Side-chain swaps in a nanobody designed against a DUF2249 protein

The target was a DUF2249 domain-containing protein from Devosia.

Target sequence: MCSHCDRSDVVIDVPAIIPRMRHATIFTAFKALPEGEAFVIVNDHDPMPLWHLFNFRYSGEFEWNYELRGPLSWRVRVRRLSPPAVDGAKPDA

Starting nanobody, numbered sequentially along the chain: EVQLVESGGGVVQPGGSLRLSCVASRIISNLGFMAWYRQTPGNQRDWLATIILGDVKQYADSVKGRFTVSRDNAKNTVYLQMNSLRPEDTALYYCRDQARNYWGQGTLVTVSS

Modelled complex:
Amino acid sequence: MCSHCDRSDVVIDVPAIIPRMRHATIFTAFKALPEGEAFVIVNDHDPMPLWHLFNFRYSGEFEWNYELRGPLSWRVRVRRLSPPAVDGAKPDA
Amino acid sequence: EVQLVESGGGVVQPGGSLRLSCVASRIISNLGFMAWYRQTPGNQRDWLATIILGDVKQYADSVKGRFTVSRDNAKNTVYLQMNSLRPEDTALYYCRDQARNYWGQGTLVTVSS
């Protein structure tokens, strides 16, 4: 049965974003995700370099699930597994 | 505590237009990640549109080409322009500050009788 009948998660169409804004846009979206919520990345090639950045910064805090694996269009659902405690830069305390 | 206030809902005939406004509390110092959703009874809220950072806009397929999101930072306000409205657009419309996870109270849009 469809456990994800709500197809209304935010979609980020990466090719439509000017290159210098792509990472900032995507990480802004991730930092805003509540636990259990997701957004979808749509790209024209495998966003594996972005996965590496997510894994470096948020290891264990996200799921990365391909919904379409090219060759012309790539669709990845990114789900937040943890509370958004990491959306604030940690100040030196 | 009320951080977002939607307005502009009402009754409109099919094919008509409405503009919704979402005024953010001045405590919200930037509107860097704002979204519009709608909800019909018995259903989850559906995402419609997002405006992120400067002016990156994204739309659900169901409203693309008919709805436009925009922002006026001087008025601390986000808008949803809705054109070519249809009976299936009848819903309670919500503004959301995605960065802080604030929701407004919603404004009702009814298309036709």

All structures and binding outcomes described here were computational predictions, and none was measured.

The first trial swapped T to P at position 50, in the nanobody's second complementarity-determining region (CDR2), and was predicted to destabilize the complex severely. T50 had only grazed target V10, yet the variant could not be placed reliably on the target. So small a contact hardly explained the loss. Proline restricts the backbone and lacks an amide hydrogen, so it may have distorted the nanobody itself. The starting design remained the template, the best design so far and the basis for the next swap.

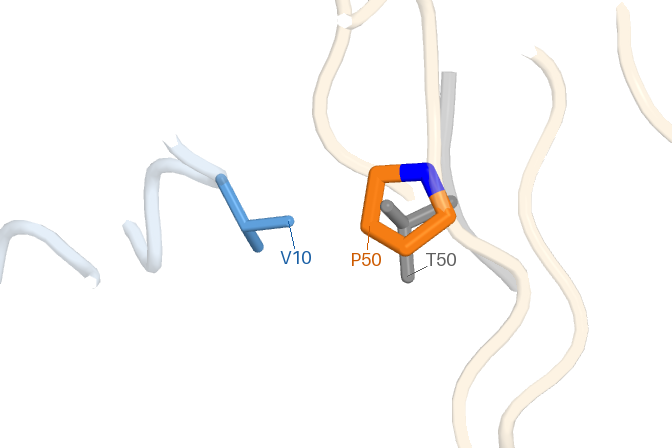
T to P at position 50 near target V10, overlaid on the template's pose, with the old side chain gray, the new one orange and the target blue. Each close-up shows one of several predicted models, with close polar atoms joined by dashes; only those that persist from model to model count as bonds in the text.

In the second trial, A to E at position 99, in CDR3, was predicted to boost binding greatly. Alanine and glutamate both merely brushed target A32, so the contacts did not account for the gain, and no salt bridge appeared for the new charge. The E99 variant became the template.

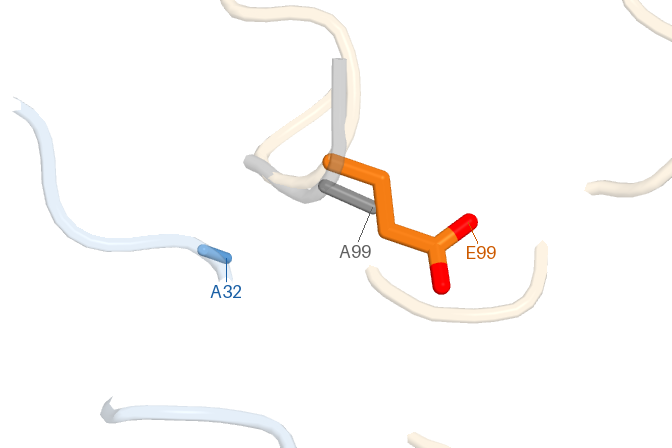
A to E at position 99, beside target A32.

The third trial, L to W at position 53 in CDR2, was predicted to be strongly deleterious. Leucine had rested against M21, A24, T25 and T28, which formed one face of a target helix. With tryptophan, no dependable binding arrangement emerged. The broad, rigid indole probably could not fit where leucine's compact branch had sat.

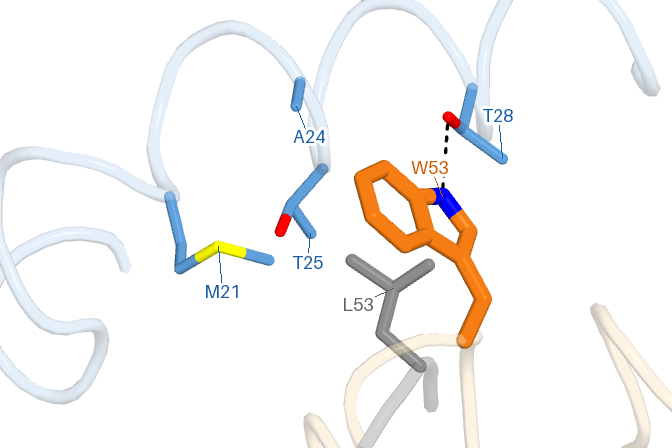
L to W at position 53, with target M21, A24, T25 and T28.

Swapping I to Q at position 52, also in CDR2, was predicted to diminish binding in the fourth trial. Isoleucine had packed against target T25 and T28, whereas glutamine only skimmed these residues and A29. The neighboring nanobody residue, L53, also lost its packing with target M21, A24 and T25. A polar amide apparently served less well than hydrocarbon against this helix, where even the threonines offered methyl groups.

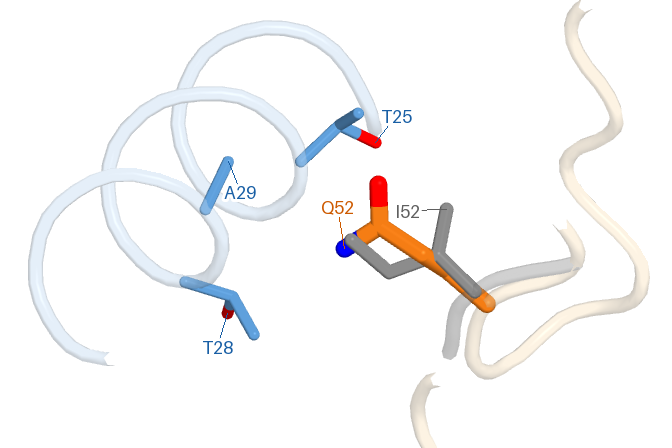
I to Q at position 52, with target T25, T28 and A29.

The fifth trial changed L to H at position 53 and was predicted to destabilize the complex greatly. Leucine's fit against target M21, A24, T25 and T28 gave way to an uncertain placement of the whole nanobody. Histidine is much smaller than tryptophan, which suggested that a flat shape or polarity could be a liability here as well as bulk.

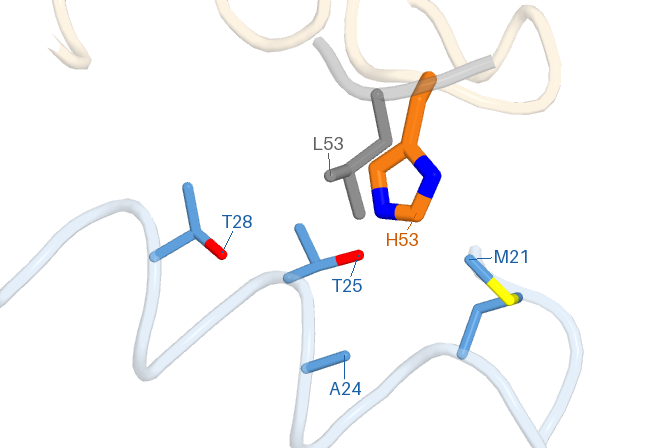
L to H at position 53, shown against target M21, A24, T25 and T28.

In the sixth trial, V to G at position 56, in CDR2, was predicted to diminish binding sharply. Valine had made a hydrophobic contact with I17 in a target loop, and the glycine variant had no well-defined position on the target. Removing the side chain presumably sacrificed that contact and may also have made CDR2 more flexible.

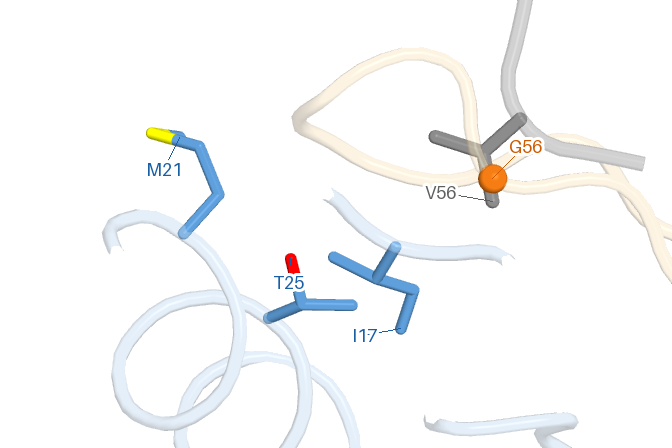
V to G at position 56, with target I17, M21 and T25.

The seventh trial combined F to Y at position 33, in CDR1, with I to V at position 52, and the pair was predicted to be highly deleterious. In the template, F33 had lain against target T28, A29 and A32, and I52 against target T25 and T28. The variant yielded no trustworthy complex. An added hydroxyl may have been costly to bury, or the shorter valine may have left a gap, but neither swap was tested alone.

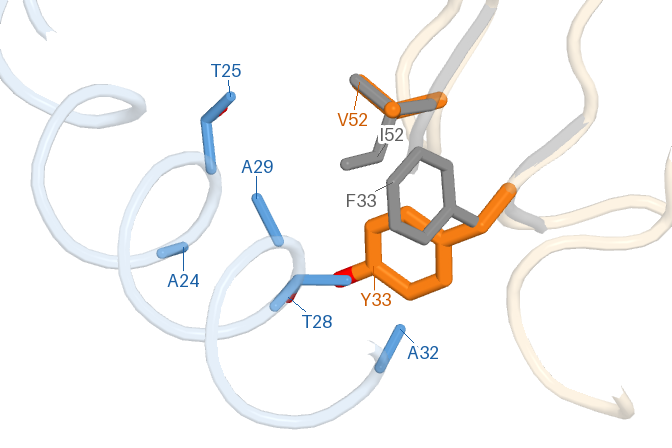
F to Y at position 33 and I to V at position 52, overlaid on the template's pose, with target A24, T25, T28, A29 and A32.

I to K at position 52, the eighth trial, was predicted to destabilize the complex severely. Where isoleucine had met target T25 and T28, lysine left the binding geometry unresolved. Together with the glutamine result, this suggested a site that favored nonpolar side chains, with a charge harder to withdraw from water than a neutral amide.

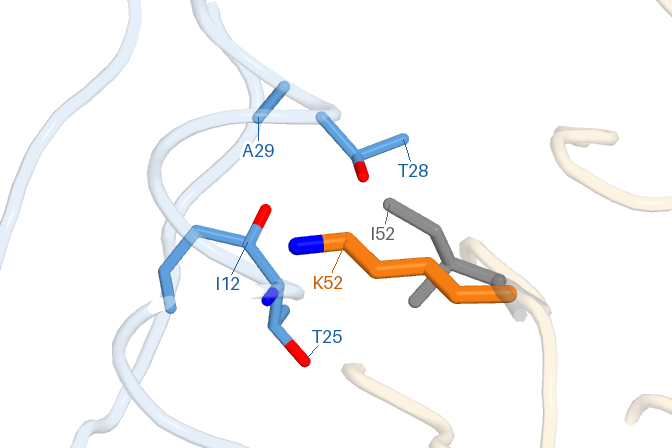
I to K at position 52, overlaid on the template's pose, with target I12, T25, T28 and A29.

The ninth trial paired F to I at position 33 with Q to T at position 98, in CDR3, and was predicted to diminish binding greatly. Phenylalanine had covered target T28, A29 and A32, while glutamine had made only glancing contact with target V10 and A32. The variant could not be positioned with confidence. Loss of the aromatic ring was a plausible cause, although it could not be separated from the CDR3 change.

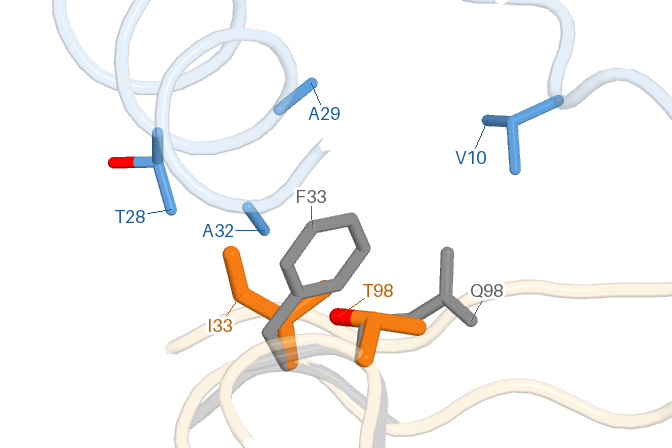
F to I at position 33 and Q to T at position 98, overlaid on the template's pose, with target V10, T28, A29 and A32.

In the tenth trial, I to T at position 28 of the nanobody, in CDR1, was predicted to be beneficial. Neither residue kept a consistent contact with the target, but nanobody I52 gained packing against target A29. The effect was therefore probably indirect, perhaps through a small adjustment of the loops. This swap joined E99 in the template.

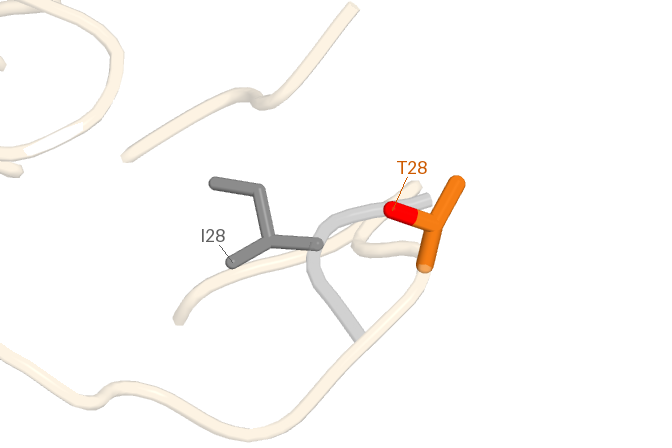
I to T at nanobody position 28, with the earlier nanobody overlaid on the new pose and no target residue near enough to draw.

The eleventh trial, L to Y at position 53, was predicted to be strongly deleterious. Leucine had still been seated on target M21, A24, T25 and T28, and tyrosine gave no reliable bound arrangement. As with tryptophan and histidine, an aromatic ring seemed poorly matched to this face of the helix.

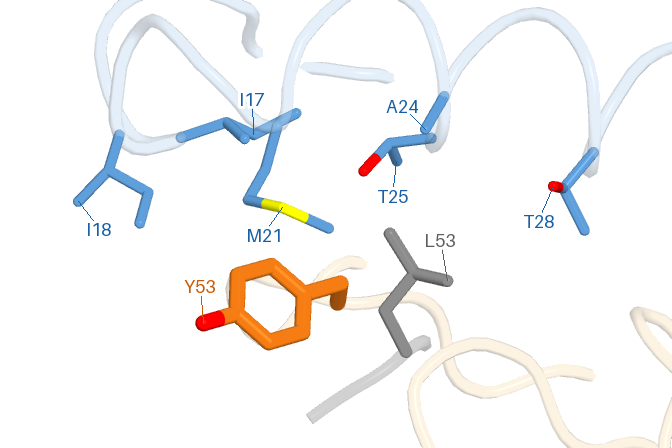
L to Y at position 53, with target I17, I18, M21, A24, T25 and T28.

The twelfth trial swapped I to L at position 52 and L to I at position 53, which together were predicted to destabilize the complex greatly. Of target T25, T28 and A29, position 52 retained only T25. Position 53 kept target M21 and A24 but lost T25 and T28, and the nanobody's framework residue W47 lost its packing with target D9. Because leucine and isoleucine are isomers of similar hydrophobicity, the result pointed to the location of the branch at one or both positions.

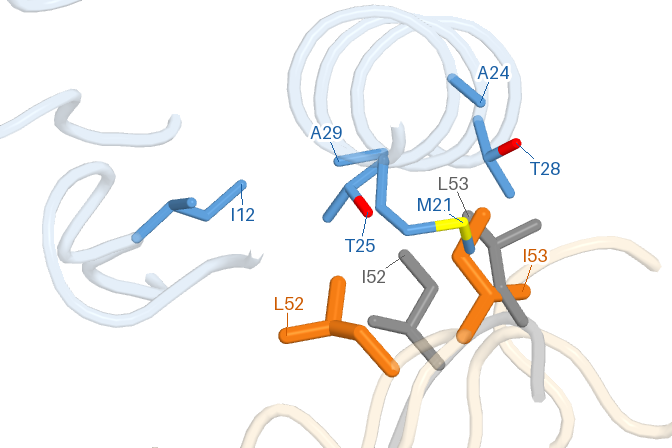
I to L at position 52 and L to I at position 53, with target I12, M21, A24, T25, T28 and A29.

L to M at position 53 was predicted to diminish binding in the thirteenth trial. Methionine preserved leucine's packing with target M21, A24 and T28 but not with T25. The penalty was smaller than for the aromatic residues, plausibly because a flexible nonpolar chain could adapt to the helix without quite reproducing leucine's forked shape.

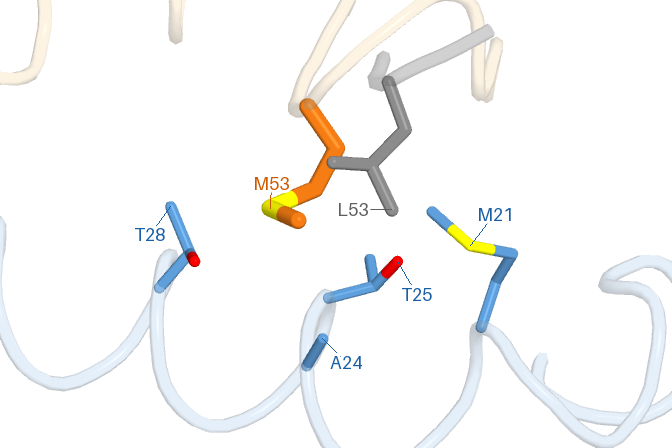
L to M at position 53, beside target M21, A24, T25 and T28.

In the fourteenth trial, L to D at position 53 was predicted to be highly deleterious. Leucine's packing along the helix shrank to a faint contact with target M21, and nanobody I52 no longer packed against target A29. Aspartate branches at the same carbon as leucine, but its strongly hydrated carboxylate was probably ill suited to this largely nonpolar patch.

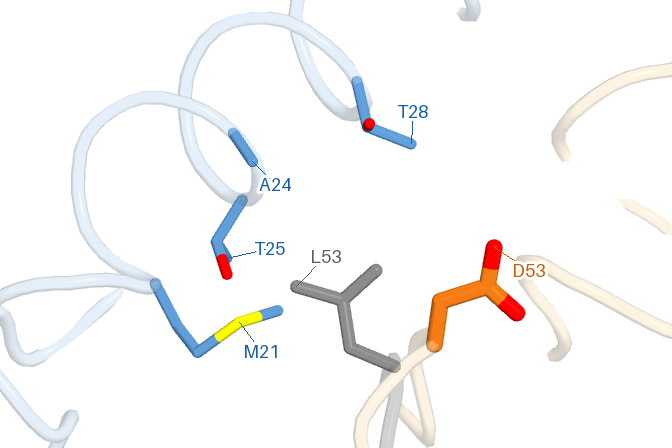
L to D at position 53, with target M21, A24, T25 and T28.

The fifteenth trial joined F to L at position 33 with V to F at position 56 and was predicted to diminish binding sharply. In the template these positions had engaged target T28, A29 and A32, and target I17, respectively. No convincing complex was obtained for the variant. Both sites stayed hydrophobic, which implied that size or shape mattered at one of them at least.

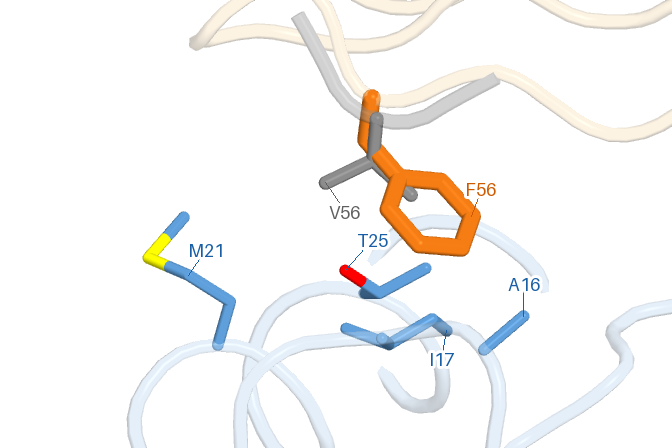
V to F at position 56, overlaid on the template's pose, with target A16, I17, M21 and T25.

The sixteenth trial swapped V to M at position 56 and was predicted to destabilize the complex. Valine's firm contact with target I17 was replaced by light touches on I17, I18 and T25, and nanobody I52 lost its packing with target A29. The longer, more mobile chain reached farther but apparently settled less well.

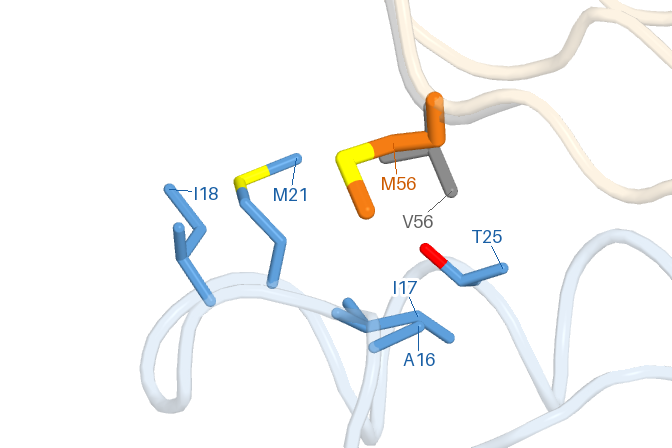
V to M at position 56, with target A16, I17, I18, M21 and T25.

L to T at position 53, the seventeenth trial, was predicted to diminish binding greatly. Threonine only grazed target M21, where leucine had spanned the helix face, and nanobody I52 lost its packing with target T25, T28 and A29. The short, polar side chain seemed unable to hold this part of CDR2 against the target.

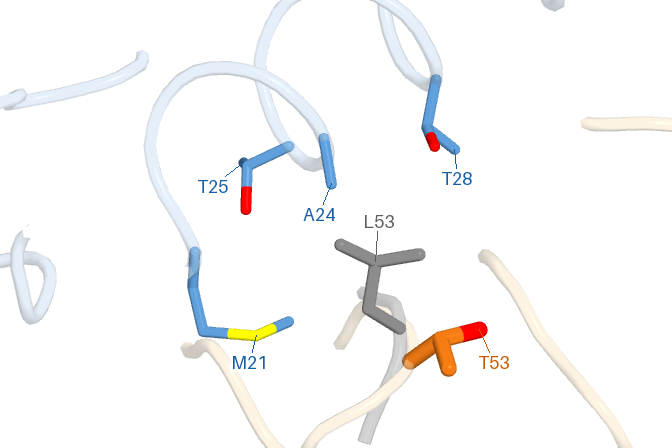
L to T at position 53, shown against target M21, A24, T25 and T28.

The eighteenth trial combined T to S at position 50 with V to I at position 56, and the pair was predicted to stabilize the complex. Serine, like threonine, only brushed target V10. Isoleucine kept valine's contact with target I17 and extended it to M21 and T25, while nanobody F33 gained packing with target V10. In exchange, nanobody I52 gave up its packing with target A29, and L53 with target T25 and T28. Isoleucine's extra carbon may have helped bridge the target's loop and helix, and the smaller serine may have made room for F33, but neither swap could be credited alone. Both were carried forward.

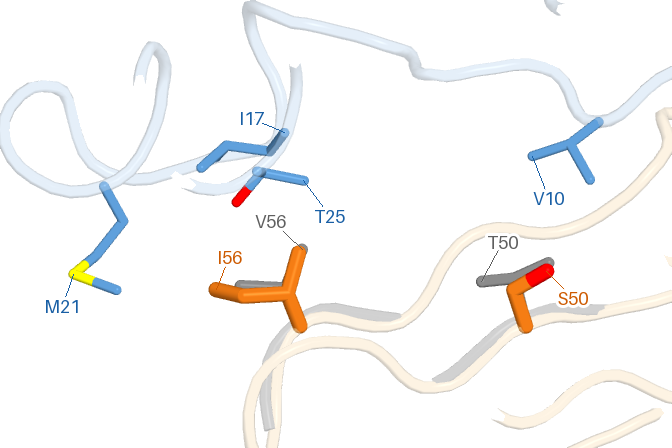
T to S at position 50 and V to I at position 56, with target V10, I17, M21 and T25.

This variant was the best design overall and was predicted to bind far better than the starting nanobody, with a confidently modelled interface. It carried I to T at position 28, T to S at position 50, V to I at position 56 and A to E at position 99.

Final sequence: EVQLVESGGGVVQPGGSLRLSCVASRITSNLGFMAWYRQTPGNQRDWLASIILGDIKQYADSVKGRFTVSRDNAKNTVYLQMNSLRPEDTALYYCRDQERNYWGQGTLVTVSS

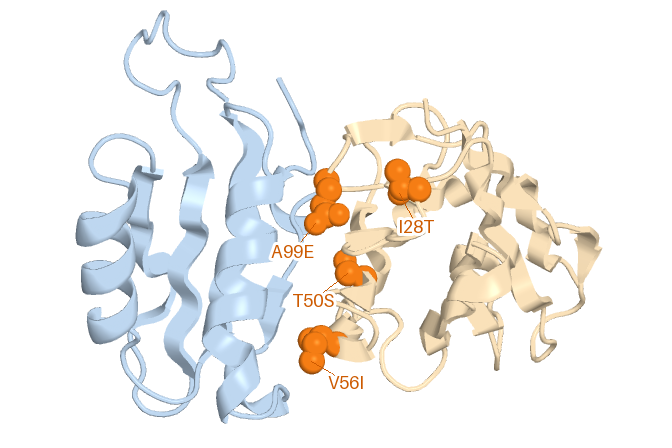
The whole final complex, with the target pale blue, the nanobody pale orange and the side chains that differed from the start as orange spheres.

Taken together, the predictions favored a closely fitted nonpolar surface facing the target's helix and adjoining loops. In the final model, nanobody F33 covered target V10, T28, A29 and A32. Within CDR2, I52 met target T25 and T28, L53 met target M21 and A24, and I56 met target I17, M21 and T25. Around this core, framework W47 lay along target S8 through V11 and formed a backbone hydrogen bond with target R7, while nanobody Q58 packed against target I12 and D13 and hydrogen-bonded to the latter's backbone. Nanobody D46 and R96 formed salt bridges with target R7 and E37, respectively. These surrounding residues were never swapped, so their tolerance remained unknown.

The favored side chains were isoleucine at position 52, leucine at position 53 and a beta-branched hydrocarbon at position 56, best as isoleucine accompanied by serine at position 50. Phenylalanine appeared preferable at position 33, although it was only replaced in paired swaps. Threonine at position 28 and glutamate at position 99 were also favored, despite little or no direct contact. The predictions argued against proline at position 50, polar or charged residues at positions 52 and 53, aromatic rings at position 53, glycine at position 56, and flexible methionine in place of the branched side chains at positions 53 and 56.